# Tuning an antibody against DNA polymerase III subunit beta

The antibody Fv explored here covers a loop and the helix that follows it, plus a small neighboring patch, on DNA polymerase III subunit beta from Pseudomonadota. This surface mixes charged and polar side chains with a proline and a tyrosine.

The target sequence, possibly a single domain: MHQLVTNKQKEIAAICRKHKVERLEVFGSAARGTDFNSLTSDIDFLVEYQTPLLPGLFERRVQLQDDLQTVLKRKVDLIRKGTIRNPYLKQSIEEDREVVFED

The starting antibody: VH: QVQLVQSGAEVKKPGASVKVSCKASGYTDTSYIIHWVRQAPGQRLEWMGWINFESGTTRYSQKFQDRVTITRDTSTTTAYMELSSLRSEDTAVYYCALNNLKFPDIEFVIWGQGTMVTVSS VL: DIVMTQSPDSLAVSLGERATINCKSSQSLYDDDNDISLLAWYQQKPGQPPNLLIYWASSRASGVPDRFSGSGSGTDFTLTISSLQAEDVAVYYCHQESVSSNTFGGGTKVEIK

Backbone model:
């Protein structure tokens, strides 16, 4: 896991609690750490919300994304757990994924 | 506009190796898989393997795993397929195909133009 | 490896008529986690690379005309061209797209009667 994520772990945890996130995982180059470009790489997260699932998922995603981008100072992409149908993407995530927050 | 541009046709002798290149032009994201697929004259398509362009992870067809090596160069956005110990049966058009990994709920695939490899004594 | 069997090997259809192509896999292609079957259909014209028509058994790829549709689940799949056009003369392949291996069918040549 790249230090840009680990250095902000407390702030990320506070954001996750604010948005009722059950589990947040990083994947891709930010999880691998070895091929992350500090100038150009996005940070990709897999998000699982607490149950019961509250309404307004689009707005919640936008607000969660904005908060994470503010803390991490770069573009953040969010994928909700259970929405991945692309088998190659699913395998790529499974190879890389690391827990950032779990409550 | 995303395009896959492959290297030119090659003529090889049995026992030689061939290395085919596949450049992804017009594509700034590295989040994709590159497949290699061949087609001998009049035959079905035959999958050889893939590489995750960003991570470098590879998977090979069991048929080809002893003779094929798939690599990439991130600085030139180019993937390579090298097939060794060539035989006449390896005469085929060799294709690369890009499968995009940005979209969790759709599949997007584009193909290169193909590279004819002829193996003759 | 998963064996893909297409039928018929060739098919002659009048312009505007329906063409139906069948594909069987030796194992189920069903991904129960996502409720999809990992089956694609490709069109290939002479001297050209394959062109993706259908993915996940029934999802039409971007830019593919509405006359192309895919159906089936598990081991039995069908590609239907509802009203054959002249530009649809090609060879059609089914393709199982498991991450660990890929297998193509033998192809079905579609011609105008």
């Amino acid at each position: 896991m790249h230090q840009l994520v680990t250095n902000k772990q407390k702030e990320i945890a506070a954001i996750c609690r604010k948005h009722k996130v059950e589990r947040l995982e990083v994947f891709g180059s930010a999880a691998r750490g070895t091929d992350f470009n500090s100038l150009t790489s996005d940070i990709d997260f897999l998000v699982e919300y607490q149950t019961p699932l509250l309404p307004g998922l689009f707005e919640r995603r936008v607000q969660l994304q904005d908060d994470l981008q503010t803390v991490l100072k770069r573009k953040v992409d969010l994928i909700r757990k259970g929405t991945i149908r692309n088998p190659y993407l699913k395998q790529s995530i499974e190879e890389d994924r690391e827990v950032v927050f779990e409550d | 506009q995303v395009q896959l541009v492959q290297s030119g046709a090659e003529v090889k002798k049995p026992g030689a190796s061939v290395k085919v290149s596949c450049k992804a032009s017009g594509y700034t994201d590295t989040s994709y898989i590159i497949h290699w697929v061949r087609q001998a004259p009049g035959q079905r398509l035959e999958w050889m393997g893939w590489i995750n362009f960003e991570s470098g992870t590879t998977r090979y067809s069991q048929k080809f795993q002893d003779r094929v090596t798939i690599t990439r160069d991130t600085s030139t956005t180019t993937a390579y397929m090298e097939l060794s110990s060539l035989r006449s049966e390896d005469t085929a058009v060799y294709y690369c195909a890009l499968n995009n990994l940005k979209f969790p709920d759709i599949e997007f695939v584009i193909w290169g133009q193909g590279t004819m490899v002829t193996v003759s004594s | 490896d998963i064996v893909m069997t297409q039928s018929p090997d060739s098919l002659a259809v009048s312009l505007g008529e329906r063409a139906t192509i069948n594909c069987k896999s030796s194992q189920s292609l069903y991904d129960d986690d996502n409720d999809i079957s990992l089956l694609a259909w490709y069109q290939q014209k002479p001297g050209q690379p394959p062109n993706l028509l259908i993915y996940w058994a029934s999802s039409r790829a971007s830019g593919v005309p509405d006359r192309f549709s895919g159906s089936g689940s598990g081991t039995d799949f069908t590609l239907t061209i509802s009203s054959l056009q002249a530009e649809d003369v090609a060879v059609y392949y089914c393709h199982q797209e498991s991450v660990s291996s890929n297998t193509f069918g033998g192809g079905t040549k579609v011609e105008i009667k």

All structures and binding changes come from a model's predictions, not from measurements. Each mutant is built on the parent sequence, the best design so far, and replaces it only if predicted binding improves. Antibody residues are labeled heavy or light, and all others belong to the target. Numbering is sequential along each chain.

## 1. Light D32S + V99P

Light Asp32 has no stable target contact, while light Val99 rests against Pro87, Tyr88 and Gln91. Predicted binding is stronger, and both mutations enter the parent sequence.

Light Pro99 still meets Pro87 and Tyr88, and light Ser32 stays clear of the target. Proline may stiffen the loop in a useful shape, though either mutation could be responsible.

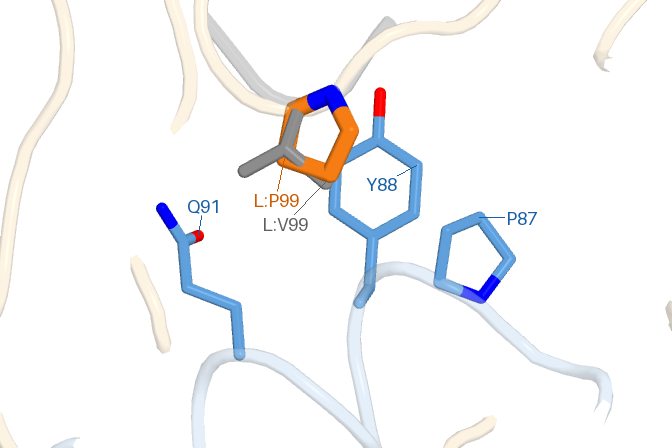
Light V99P beside Pro87, Tyr88 and Gln91, with the old side chain gray, the new one orange and target residues blue. Only one of the repeated predictions is pictured each time, with dashes for its possible hydrogen bonds; some don't hold up in repeat predictions, and the text doesn't count them.

## 2. Light S98N + N102K

Light Ser98 grazes Tyr88, and light Asn102 hydrogen-bonds to it. By the model, this mutant is less likely to bind.

Light Lys102 keeps the bond, but heavy Trp50 loses Tyr88 and heavy Asn52 loses its bond to Ser92. The longer lysine may crowd the tyrosine's pocket.

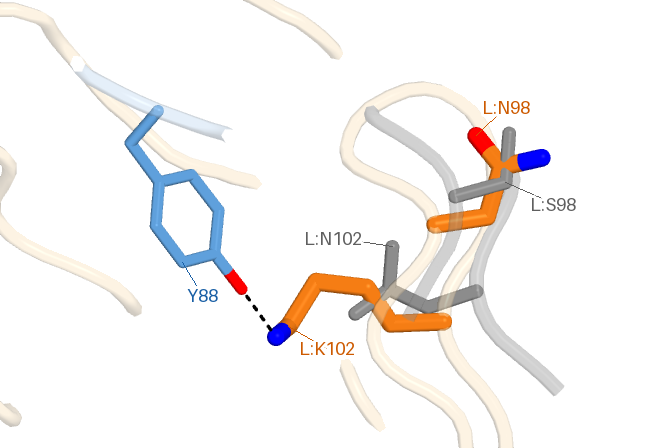
Light S98N + N102K with target Tyr88.

## 3. Heavy I33V + R59H, light N34S

Heavy Ile33 contacts Tyr88, heavy Arg59 skims Gln91 and Glu95, and light Asn34 lies against Arg85. The model predicts stronger binding, so all three mutations are carried forward.

Heavy Val33 and light Ser34 keep those partners, while heavy His59 settles against Gln91 and hydrogen-bonds to Glu95. Heavy Asn99 also gains a bond to Asn86 and contact with Tyr88. Together, the smaller side chains may allow a closer fit.

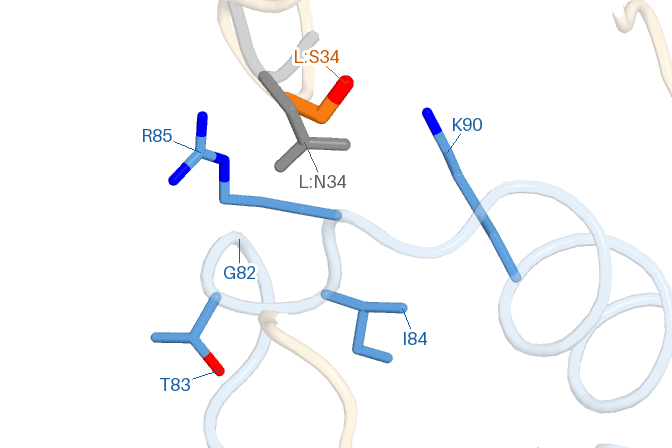
Light N34S with the target's Gly82 to Arg85 and Lys90.

## 4. Heavy L101Y + D105G

Heavy Leu101 sits against Tyr88 and Leu89, and heavy Asp105 brushes Thr83 and Arg85. Predicted binding is much weaker.

Heavy Tyr101 additionally reaches Ser92, but heavy Asn99 and Asn100 both lose hydrogen bonds to Asn86. The larger ring, the flexible glycine or both may unsettle this loop, CDR-H3.

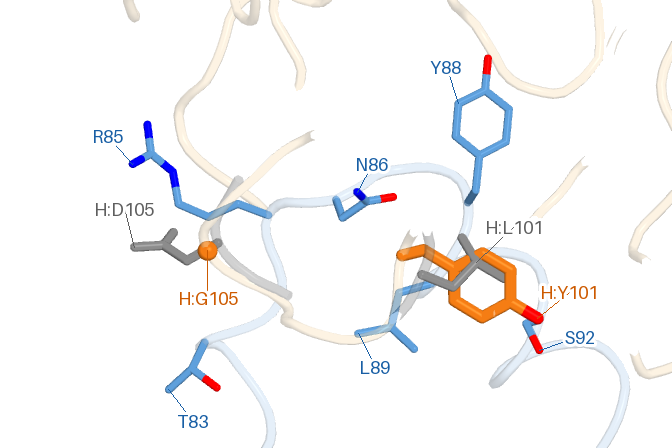
Heavy L101Y + D105G with Arg85, Asn86, Tyr88, Leu89 and Ser92.

## 5. Heavy H59S, light I36E

Heavy His59 engages Gln91 and Glu95, while light Ile36 leans on Arg85. This pair leaves the antibody far less likely to bind, by the model.

Light Glu36 forms a salt bridge with Arg85, but heavy Ser59 loses both partners and heavy Val33 loses Tyr88. The new charge pair apparently cannot offset a looser hold on the helix.

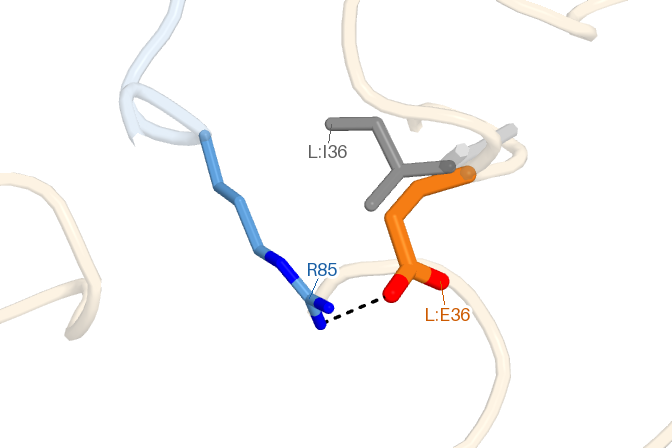
Light I36E next to target Arg85.

## 6. Heavy N100R, light D33G

Heavy Asn100 bonds to Asn86 through its backbone, and light Asp33 forms a salt bridge with Lys90. Predicted binding is about the same, so the parent sequence stays.

Heavy Arg100 keeps the backbone bond, which needs no particular side chain. The light Asp33 bridge and heavy Asn99's bond to Asn86 disappear, suggesting that neither is essential.

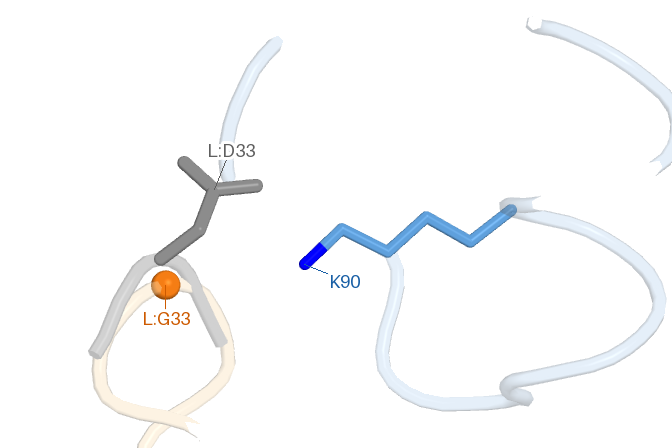
Light D33G near target Lys90.

## 7. Heavy N99D, light S34R

Heavy Asn99 bonds to Asn86 and touches Tyr88, while light Ser34 contacts Arg85. Binding is predicted to be far weaker.

Heavy Asp99 hardly reaches either partner. Light Arg34 bonds to Arg85's backbone but brings positive charge near Lys90, which loses its bridge to light Asp31. Either new charge could be poorly placed.

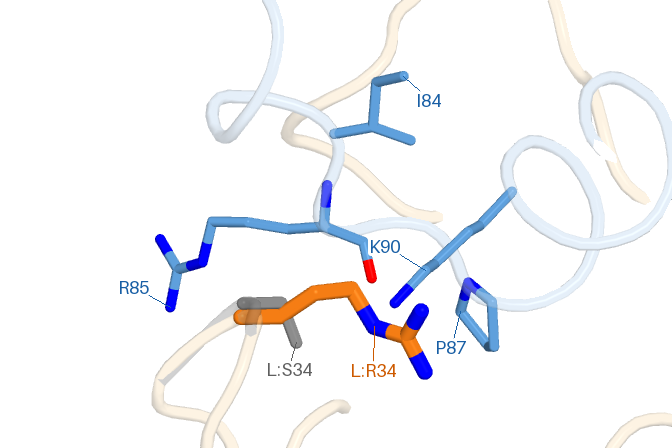
Light S34R among Ile84, Arg85, Pro87 and Lys90.

## 8. Heavy S55T, light I36Y + P99Q

Heavy Ser55 touches Arg32, light Ile36 touches Arg85, and light Pro99 nestles against Pro87, Tyr88 and Gln91. The model finds this mutant much less likely to bind.

Heavy Thr55 retains its contact and light Tyr36 adds a hydrogen bond to Arg85, but light Gln99 has no lasting partner. Losing the proline's fit is a plausible cause.

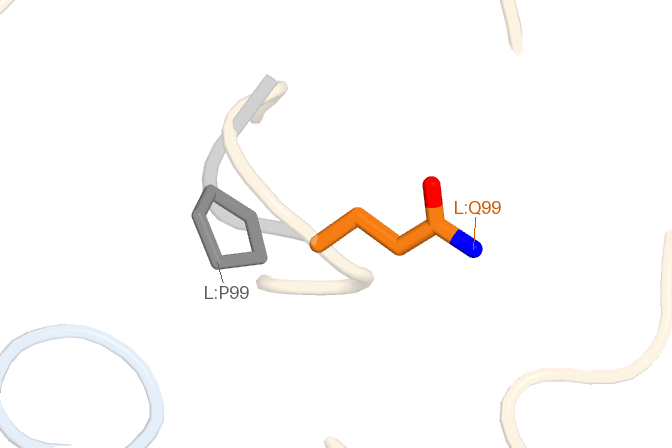
Light P99Q, with the old antibody overlaid on the new pose and no target residue close enough to draw.

## 9. Heavy D105V, light N102K

Heavy Asp105 lightly contacts Thr83 and Arg85, and light Asn102 bonds to Tyr88. Predicted binding weakens sharply.

Heavy Val105 remains peripheral and light Lys102 bonds to Tyr88, but light Trp56 loses Asn86 and Pro87. As in mutant 2, lysine may disturb neighboring contacts, though neither mutant tests it alone.

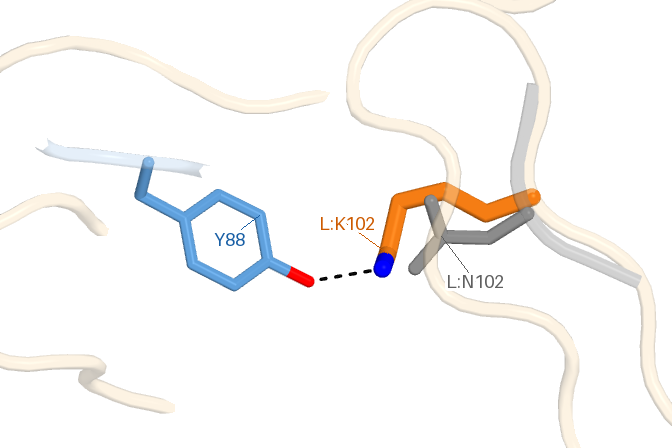
Light N102K beside target Tyr88.

## 10. Heavy N52R, light D31F

Heavy Asn52 hydrogen-bonds to Ser92, and light Asp31 pairs with Lys90. The result is weaker predicted binding.

Heavy Arg52 keeps Ser92 and adds a salt bridge to Glu95, while light Phe31 lies against Pro87 and Lys90. However, heavy His59 loses Gln91 and Glu95, so the arginine may be displacing a useful neighbor.

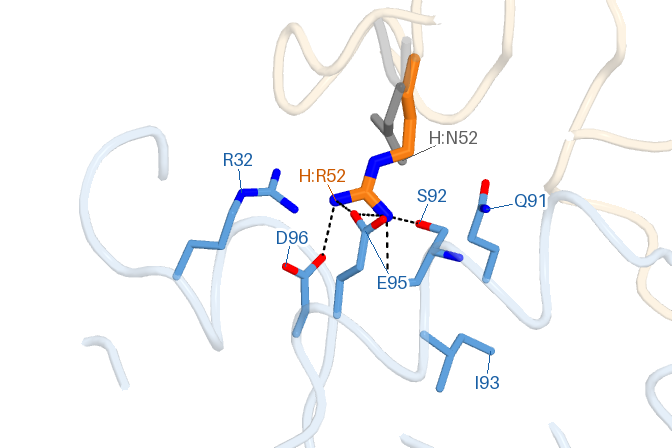
Heavy N52R with Arg32, Gln91, Ser92 and Glu95.

## 11. Light D31S + D33P + S34R

Light Asp31 and Asp33 both form salt bridges with Lys90, and light Ser34 touches Arg85. By the model, binding becomes less likely.

Light Ser31 loses contact, light Pro33 meets Gly82, and light Arg34 lies along Thr83 and Arg85. Removing two acids and adding a base probably suits this positive patch poorly.

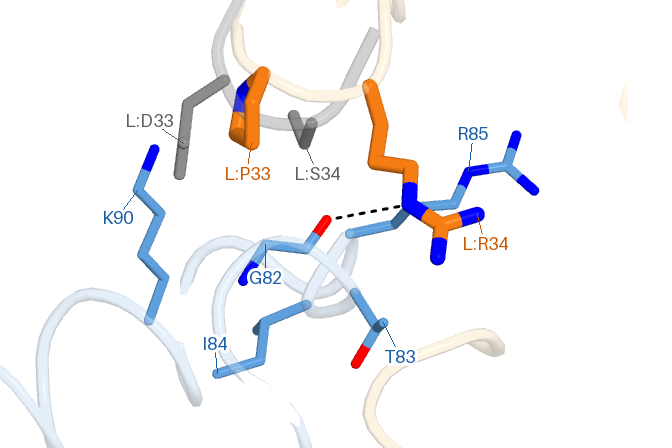
Light D33P + S34R with Gly82, Thr83, Arg85 and Lys90.

## 12. Light D31T + D33S

These mutations replace the same two acidic partners of Lys90. Predicted binding is essentially unchanged, and the parent sequence is kept.

Light Thr31 makes no stable contact, but light Ser33 and Ser34 both hydrogen-bond to Lys90. Neutral polar groups seem able to stand in for the salt bridges.

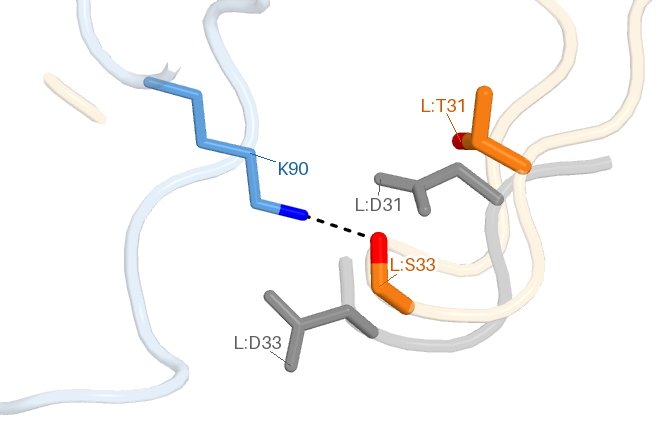
Light D31T + D33S with target Lys90.

## 13. Heavy E54V, light S34D + P99R

Heavy Glu54 pairs with Arg32 near the like-charged Asp35. Light Ser34 contacts Arg85, and light Pro99 meets Pro87, Tyr88 and Gln91. The model predicts much weaker binding.

Light Asp34 gains a bridge to Lys90, but heavy Val54 gives up the Arg32 bridge and light Arg99 disengages. Those losses probably outweigh the gain.

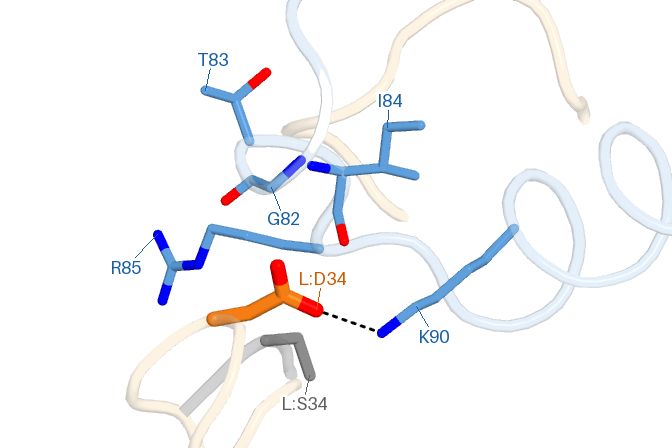
Light S34D with the target's Gly82 to Arg85 and Lys90.

## 14. Light D33G + E97R + P99T

Light Asp33 pairs with Lys90, light Glu97 grazes Pro87 and Tyr88, and light Pro99 sits against both and Gln91. This mutant is far less likely to bind, by the model.

Light Arg97 contacts Tyr88, while light Thr99 loses the helix. Since light D33G appears tolerated in mutant 6, suspicion falls on the lost proline or the added arginine.

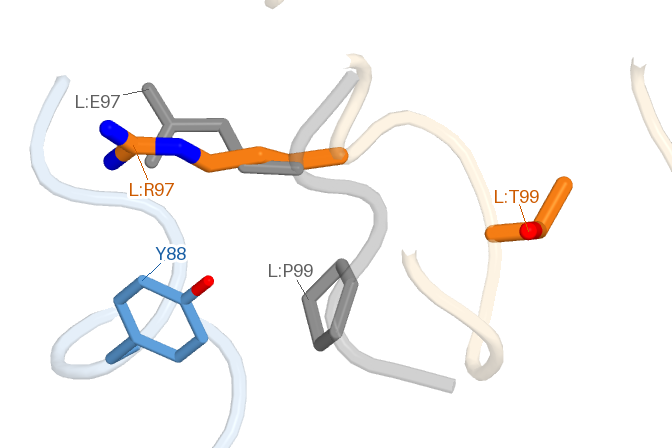
Light E97R + P99T with Tyr88, the old antibody overlaid on the new pose.

## 15. Heavy W50Q, light D33Q + I36S

Heavy Trp50 lies against Tyr88 and Gln91, light Asp33 pairs with Lys90, and light Ile36 contacts Arg85. Predicted binding comes out weaker.

Heavy Gln50 bonds to Gln91 and light Gln33 to Lys90, but light Ser36 scarcely reaches Arg85. Tyr88 loses both the tryptophan and heavy Val33, suggesting that hydrogen bonds do not replace the missing nonpolar surface.

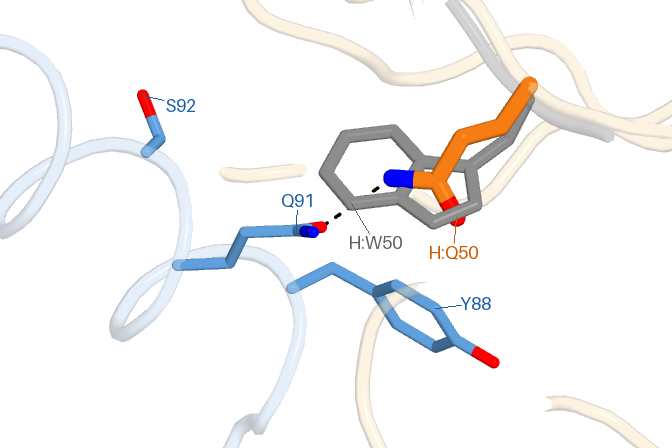
Heavy W50Q with Tyr88, Gln91 and Ser92.

## What this target wants from a binder

The best design is mutant 3, carrying heavy I33V + R59H and light D32S + N34S + V99P. Its predicted binding is much stronger than the starting antibody's, with moderate confidence in the modelled interface.

Its sequence: VH: QVQLVQSGAEVKKPGASVKVSCKASGYTDTSYVIHWVRQAPGQRLEWMGWINFESGTTHYSQKFQDRVTITRDTSTTTAYMELSSLRSEDTAVYYCALNNLKFPDIEFVIWGQGTMVTVSS VL: DIVMTQSPDSLAVSLGERATINCKSSQSLYDSDSDISLLAWYQQKPGQPPNLLIYWASSRASGVPDRFSGSGSGTDFTLTISSLQAEDVAVYYCHQESPSSNTFGGGTKVEIK

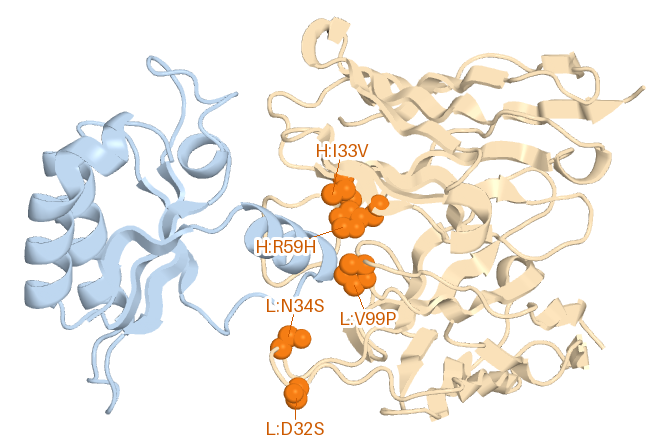
The final complex, with the target pale blue, the antibody pale orange and side chains that differ from the start as orange spheres.

Every mutant combines mutations, so preferences at single positions are inferences. The predictions favor a snug, largely nonpolar cradle for Pro87 and Tyr88, built from heavy Val33, His35, Trp50 and Leu101 and light Leu38, Trp56 and Pro99, with compact light Asn102 supplying a hydrogen bond. Alongside it, the CDR-H3 backbone, notably heavy Pro104, holds Arg85 and Asn86.

Around this center, the model favors polar partners: heavy Asn52 for Ser92, heavy His59 for Gln91 and Glu95, and acidic heavy Glu54 for Arg32. Arg85 sits against small light Ser34 and nonpolar light Ile36, while Lys90 accepts either acids or serines.

The predictions argue against replacing light Pro99 or heavy Trp50, enlarging heavy Leu101, charging heavy Asn99, or putting long positive side chains at light 34, 97 or 102. An extra salt bridge at the rim is not expected to help when established contacts are lost along the way.